# Substitutions in a minibinder against a Microviridae nonstructural protein

The target was a nonstructural protein from unclassified Microviridae, or possibly one domain of it: MLTKDLFKVRPLDAEEGNFIITIGNHLATERKFNSAKEAQIFIESRDWDLIMSLIYACIEAREMELDDMAKQLQEQNKEEEKK

The starting binder had 94 residues: SKSPLEELMEIIKEDKKEYKKKLKDLEDWAKAKRSSPSSSSSSSKKQIKQAEKVIDKRKEFLEELDLMLKKLEEADKDPEGFAEYLRELRRRRQ

This is the structural model for those sequences.
Amino acid sequence: MLTKDLFKVRPLDAEEGNFIITIGNHLATERKFNSAKEAQIFIESRDWDLIMSLIYACIEAREMELDDMAKQLQEQNKEEEKK
Amino acid sequence: SKSPLEELMEIIKEDKKEYKKKLKDLEDWAKAKRSSPSSSSSSSKKQIKQAEKVIDKRKEFLEELDLMLKKLEEADKDPEGFAEYLRELRRRRQ
Repeated sequence: MLTKDLFKVRPLDAEEGNFIITIGNHLATERKFNSAKEAQIFIESRDWDLIMSLIYACIEAREMELDDMAKQLQEQNKEEEKK
Repeated sequence: SKSPLEELMEIIKEDKKEYKKKLKDLEDWAKAKRSSPSSSSSSSKKQIKQAEKVIDKRKEFLEELDLMLKKLEEADKDPEGFAEYLRELRRRRQ
């Protein structure tokens, strides 16, 4: 299975030319498309960028939280040594 | 020939090396703090306990990265499981 098969093109209103891209039950992007073909081309050209962006945002948020906790500990230790 | 998922897995593996180093540095700090003459003070005991909490959370984070790598490796074989995993990650970001 290719990475592109994780994304699904779904109609909001096919007669009005409104299509979206989903991953599971969630929007993959806020962008709407005028045809299913246009949405599929977007998937084929950019689908792994969406996945990488999501995964790295989660990794960075978690590491940032842990770094902040470690920095607070170091700051407390420096202040205790002054006292 | 290398898929985008394989490239992502390699980047995650490289980043994991840095996160292991941060864990080791904190473990070394806590060990040195426990061995110092001032370690019996109530403020030093609180700092050591807080450091142990962060150490535990960094170990959990490394386990989460291992699960992520497994899900990426298995994405072709279990696309619905992978989609559910990505949905869970998005929910956690909230």

The site comprised the target's helical stretch from W48 to E80, plus residues near its N terminus and around H26. All structures and outcomes here were computed, and none was tested experimentally.

Each round altered the best binder so far, called the reference. Residues belong to the binder unless marked as the target's.

## Round 1: I to Y at position 12

I12, in helix 1, had no assignable contacts because the starting binder could not be placed reliably. Tyrosine was predicted to impair binding. Placement stayed uncertain, leaving the cause unclear.

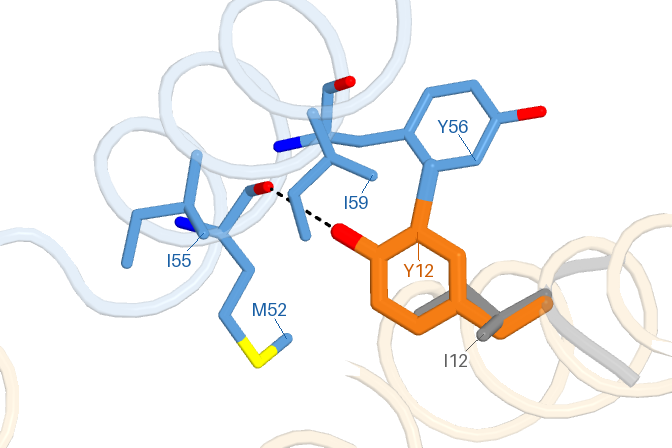
I (gray) to Y (orange) at position 12, with target M52, I55, Y56 and I59 (blue). Here and below, any dashes link polar atoms that lie close in one sampled model; the text follows the consensus of the predictions, so the two can differ.

## Round 2: L to G at position 86

L86, in helix 3, likewise had no known partners. Glycine impaired predicted binding. The pose remained unresolved, though glycine may have destabilized the helix.

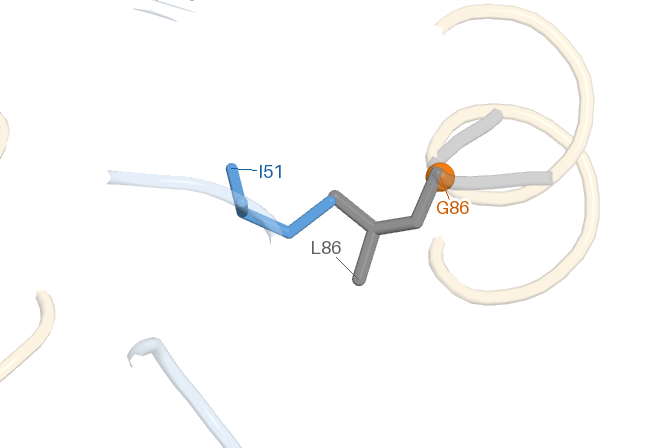
L to G at position 86, with target I51.

## Round 3: R to K at position 58, E to I at 64, L to F at 86

Neither R58 and E64 in helix 2 nor L86 had dependable contacts. Together, the substitutions were predicted to impair binding, and no trustworthy complex emerged to explain why.

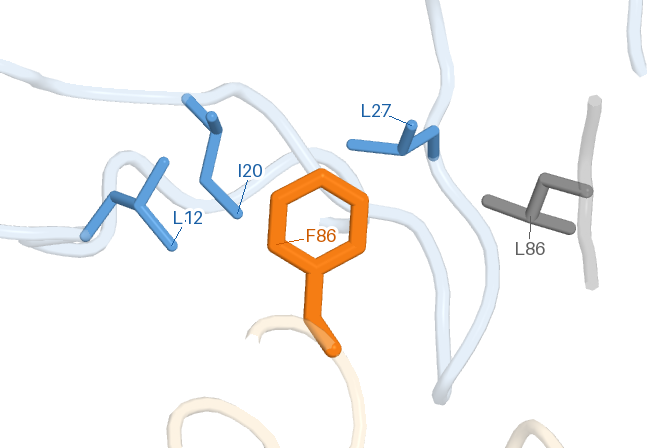
L to F at position 86, with target L12, I20 and L27.

## Round 4: E to L at position 64

E64, still without defined partners, was now replaced alone. Modelled binding was impaired. Docking stayed uncertain, but both hydrophobic replacements had now appeared in poorer designs, hinting that the charge was useful.

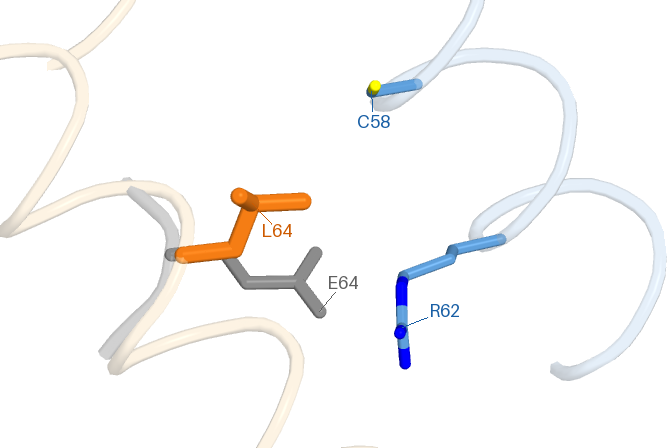
E to L at position 64, with target C58 and R62.

## Round 5: V to L at position 54

V54, in helix 2, had no established contacts. Leucine was predicted to improve binding, and this design became the reference. The binder now adopted a definite pose, with L54 against target L66, M69 and A70. Leucine reaches farther than valine and favors helices, so it probably both filled this hydrophobic patch and steadied helix 2.

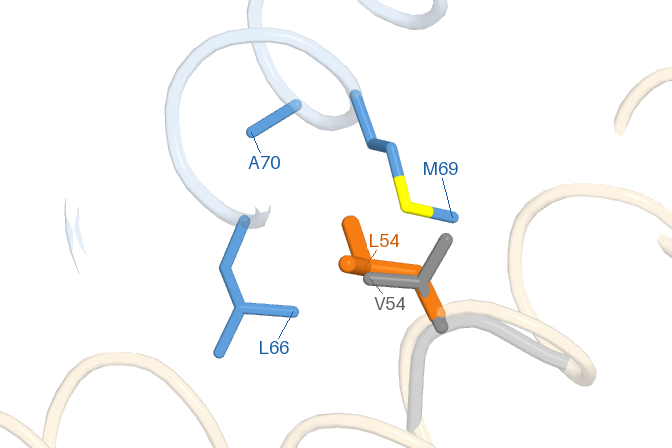
V to L at position 54, with target L66, M69 and A70.

## Round 6: Q to K at position 47, K to V at 53, R to H at 87

Q47 lay against target L73, Q76 and N77, hydrogen bonding to the Q76 backbone. K53 touched target M69, while R87 had no lasting partner. Predicted binding hardly changed, so the reference stayed.

K47 formed a salt bridge with target E80 and H87 a hydrogen bond with target H26, but V53 only grazed target M69. Gains and losses may have cancelled.

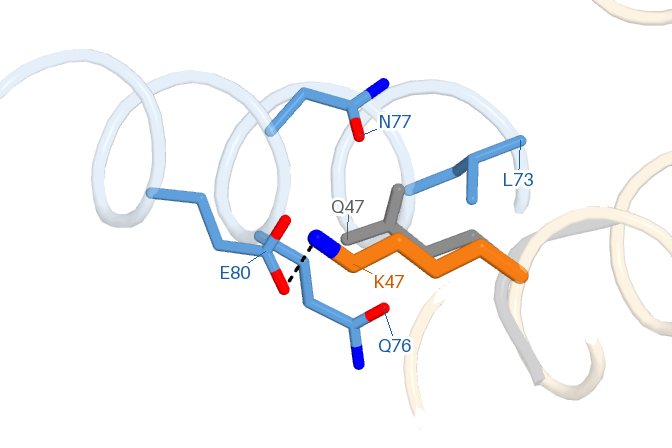
Q to K at position 47, with target L73, Q76, N77 and E80.

## Round 7: E to N at position 60

E60, in helix 2, only brushed target R62. Asparagine left predicted binding about the same and was not kept. It made no persistent contact, but there had apparently been little to lose.

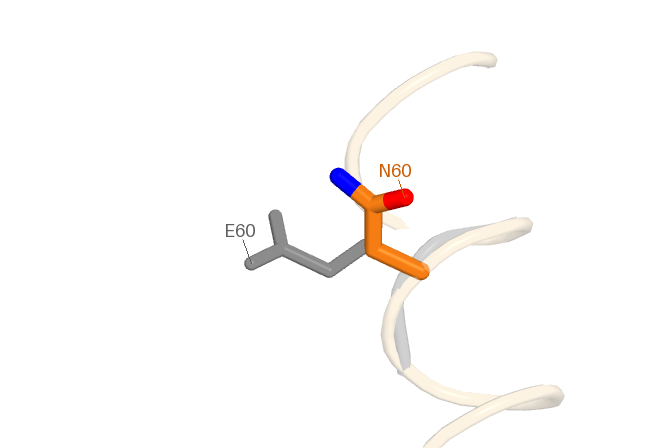
E to N at position 60, with no target residue close enough to show.

## Round 8: E to D at position 84

E84, in helix 3, did not engage the target consistently. Computed binding held level, and the reference stood. The shorter aspartate also found no partner, which probably explains the tolerance.

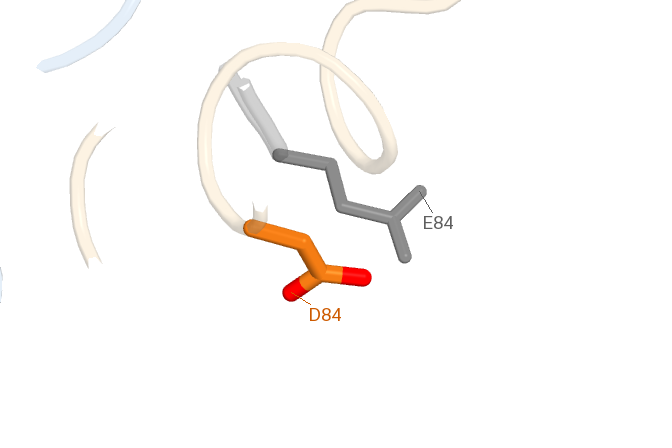
E to D at position 84, with no target residue nearby.

## Round 9: L to E at position 54, E to N at 60, E to R at 64

L54 covered target L66, M69 and A70. E60 skimmed target R62, with which E64 formed a salt bridge. The combination was predicted to impair binding severely.

The defined pose vanished. E54 would put charge on a hydrophobic patch, and R64 could repel target R62. Either seems a likelier cause than N60, which was neutral alone.

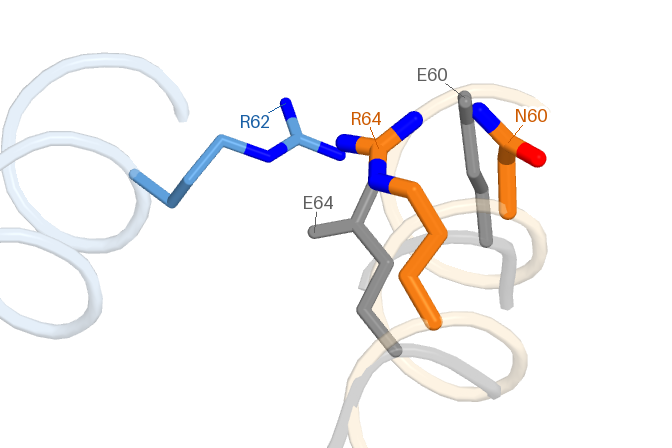
E to R at position 64 and E to N at 60, overlaid on the reference pose with target R62.

## Round 10: R to L at position 87, L to M at 89, R to K at 93

In helix 3, R87 lacked a regular partner, L89 touched target C58, and R93 met target A57 and C58, hydrogen bonding to the A57 backbone. Predicted binding was essentially unchanged, and nothing was kept.

L87 reached target H26 and M89 added target I55, perhaps offsetting K93's loss of target A57.

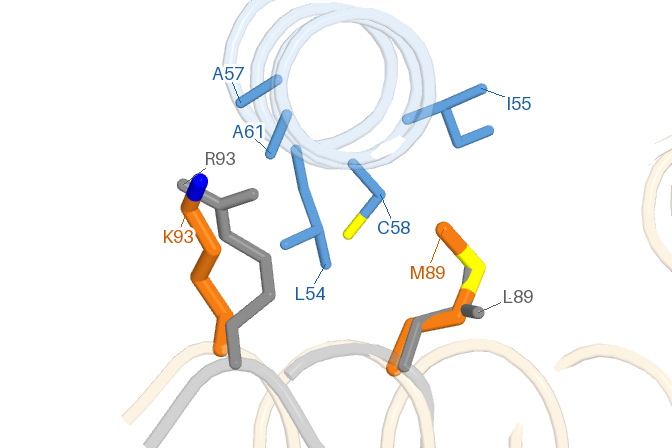
R to K at position 93 and L to M at 89, with target L54, I55, A57, C58 and A61.

## Round 11: L to Q at position 5

L5, early in helix 1, made marginal contact with target W48. Glutamine improved predicted binding and was carried forward.

Q5 rested against target W48 and the pose shifted, bringing Y19 onto target L66 and into a hydrogen bond with target D67. The benefit may have come from this repositioning, even though D15 approached the like-charged target E63.

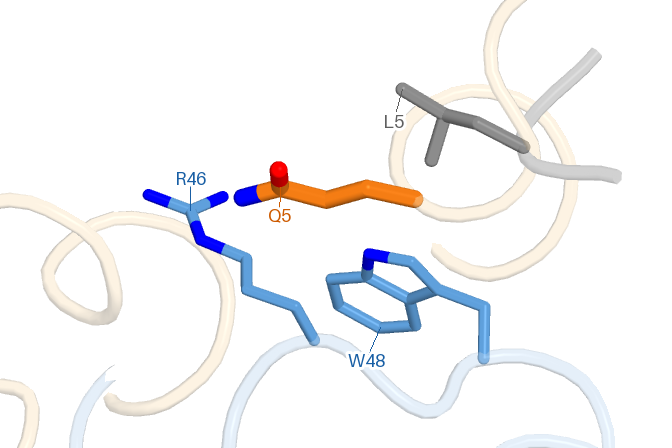
L to Q at position 5, with target R46 and W48.

## Round 12: Y to F at position 19, Q to D at 47

Y19 touched target E63 and L66 and hydrogen bonded to target D67. Q47 met target L73 and Q76, including the latter's backbone. A large impairment of binding was predicted.

The binder could no longer be placed reliably. Phenylalanine lacks tyrosine's hydroxyl, while aspartate cannot donate glutamine's hydrogen bond and might repel target E80. Their effects were not separated.

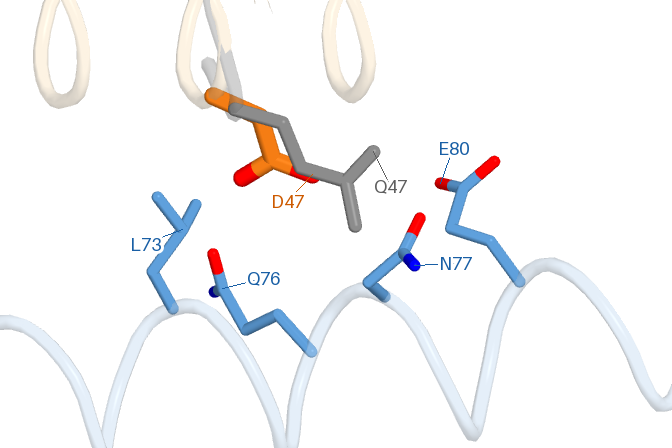
Q to D at position 47, overlaid on the reference pose with target L73, Q76, N77 and E80.

## Round 13: P to L at position 4, L to T at 54, R to Y at 87

P4 sat against target W48, L54 occupied its hydrophobic patch, and R87 had no stable contact. Modelled binding was greatly impaired, and no credible pose remained. Threonine is short and branched like the original valine, making it a plausible but unproven culprit.

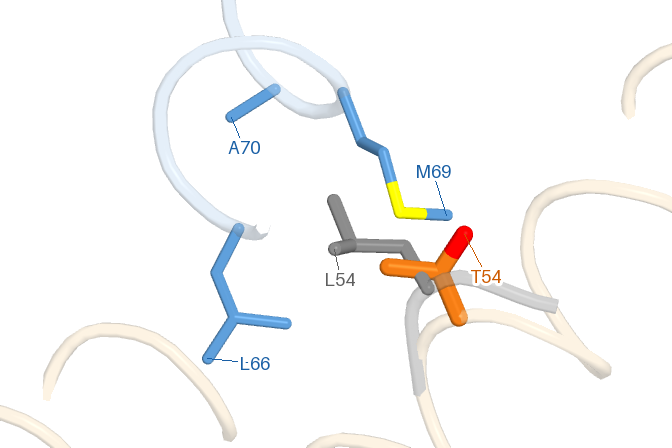
L to T at position 54, overlaid on the reference pose with target L66, M69 and A70.

## Round 14: I to G at position 11, A to S at 83, R to L at 93

I11 touched target Y56, A83 had no consistent partner, and R93 lay on target A57 and C58. The set was predicted to improve binding, and all three entered the reference.

G11 nearly lost target Y56, S83 grazed target T3 and L6, and Y19 moved to target I59 and E63. L93 kept arginine's two partners and may suit their nonpolar surface better, though no substitution was isolated.

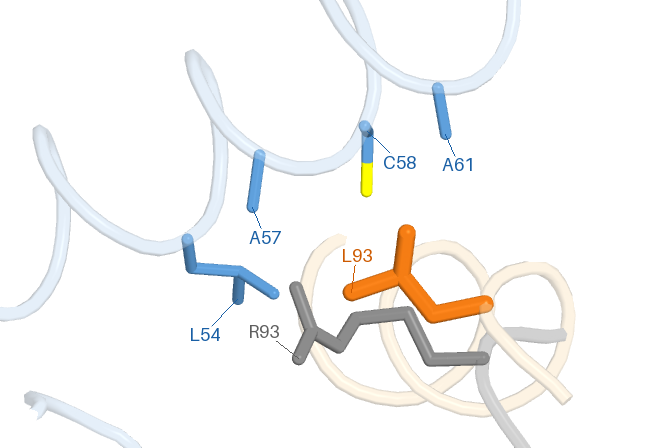
R to L at position 93, with target L54, A57, C58 and A61.

## Round 15: F to P at position 61, L to V at 86

F61, in helix 2, contacted target I59, R62 and L66, while L86 nestled among target L6, I51, L54 and I55. The pair sharply impaired predicted binding, and placement became uncertain. Proline probably disrupted the helix while removing an aromatic contact, and valine may have underfilled the pocket.

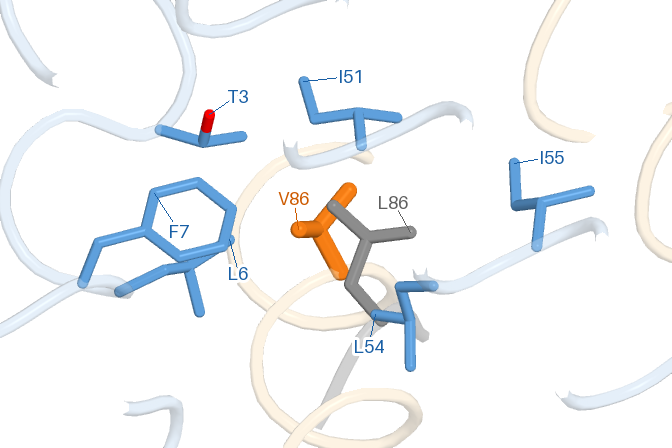
L to V at position 86, overlaid on the reference pose with target T3, L6, F7, I51, L54 and I55.

## Round 16: Q to M at position 47

Q47 touched target L73 and hydrogen bonded to the target Q76 backbone. Methionine made little difference to predicted binding and was not adopted. It spread across target L73, Q76, N77 and E80, perhaps trading the hydrogen bond for equivalent packing.

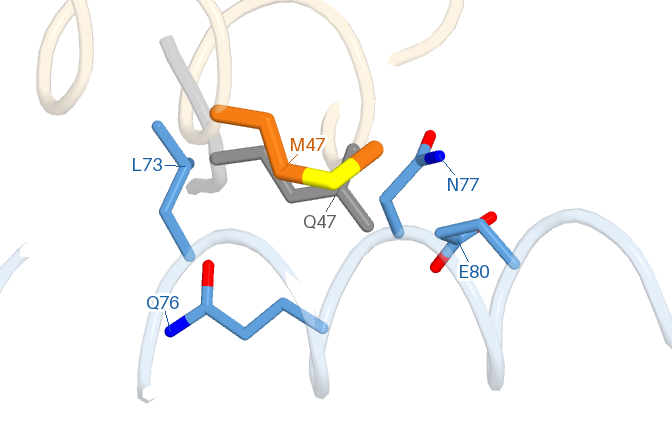
Q to M at position 47, with target L73, Q76, N77 and E80.

## Round 17: Q to T at position 5

Q5 leaned on target W48. Threonine was predicted to impair binding. It still touched that tryptophan, and although distant helix 3 contacts rearranged, the contacts offer no clear explanation.

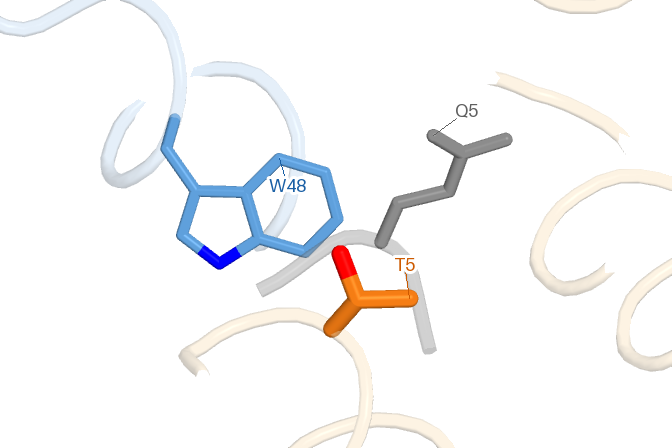
Q to T at position 5, with target W48.

## Round 18: W to M at position 29, R to A at 90

W29, in helix 1, met target L73 and N77. R90, in helix 3, touched target I23, H26 and L54 and hydrogen bonded to the target L27 backbone. Predicted binding improved, and both substitutions were kept.

M29 retained only target L73, and A90 only target I23. Elsewhere, R58 gained a salt bridge with target E63, which lost both its hydrogen bond from Y19 and its unfavorable proximity to E18. S83 hydrogen bonded to the target T3 backbone. One or both smaller side chains may have let the helices settle better.

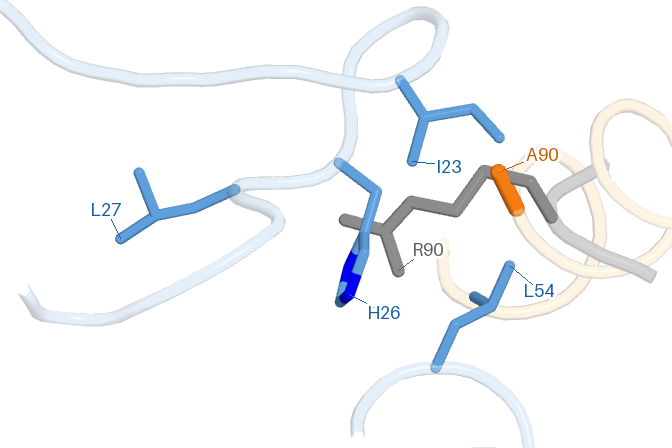
R to A at position 90, with target I23, H26, L27 and L54.

## Round 19: A to P at position 51

A51, in helix 2, scarcely reached target L73. Proline was predicted to impair binding greatly. P51 made fuller contact with that leucine, but K22 lost its salt bridges to target E63 and D67, and Y19 left target I59. Proline likely distorted helix 2 and displaced neighboring helix 1.

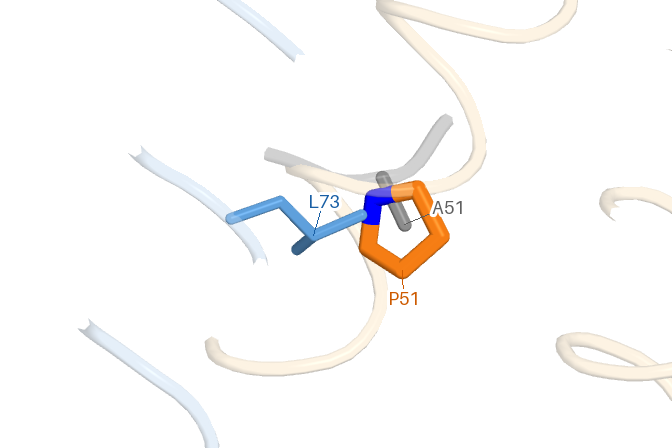
A to P at position 51, with target L73.

## The final design and what the predictions favor

The best design came from round 18, with predicted binding far better than at the start. It carried Q5, G11, M29, L54, S83, A90 and L93: SKSPQEELMEGIKEDKKEYKKKLKDLEDMAKAKRSSPSSSSSSSKKQIKQAEKLIDKRKEFLEELDLMLKKLEEADKDPEGFSEYLRELARRLQ

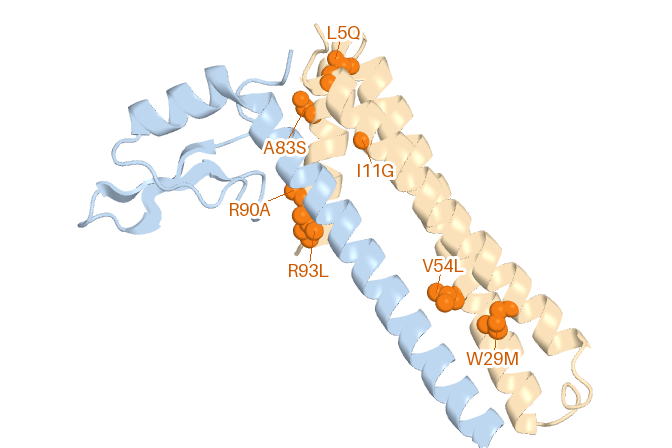
The final complex, with the target pale blue, the binder pale orange and substituted side chains as orange spheres.

The predictions favor a hydrophobic strip along the target's helical stretch: leucine at 54 against target L66, M69 and A70, F61 beside target I59, and F82 and L86 around target I51. Glutamine is preferred over leucine or threonine at 5, next to target W48. L54 and Q5 have the clearest support, since each improved predicted binding alone.

Complementary charges flank that strip in the model, with K22 and R58 facing target E63 and D67, and E60 and E64 facing target R62. Position 47 accepted long side chains (Q, K or M), while A90 and L93 were favored only in combinations.

The predictions argue against proline within helix 2, short or charged residues at 54, replacing L86 and removing the acid at 64, though much of that evidence came from grouped substitutions. Extra contacts at the edges did not reliably improve predicted binding.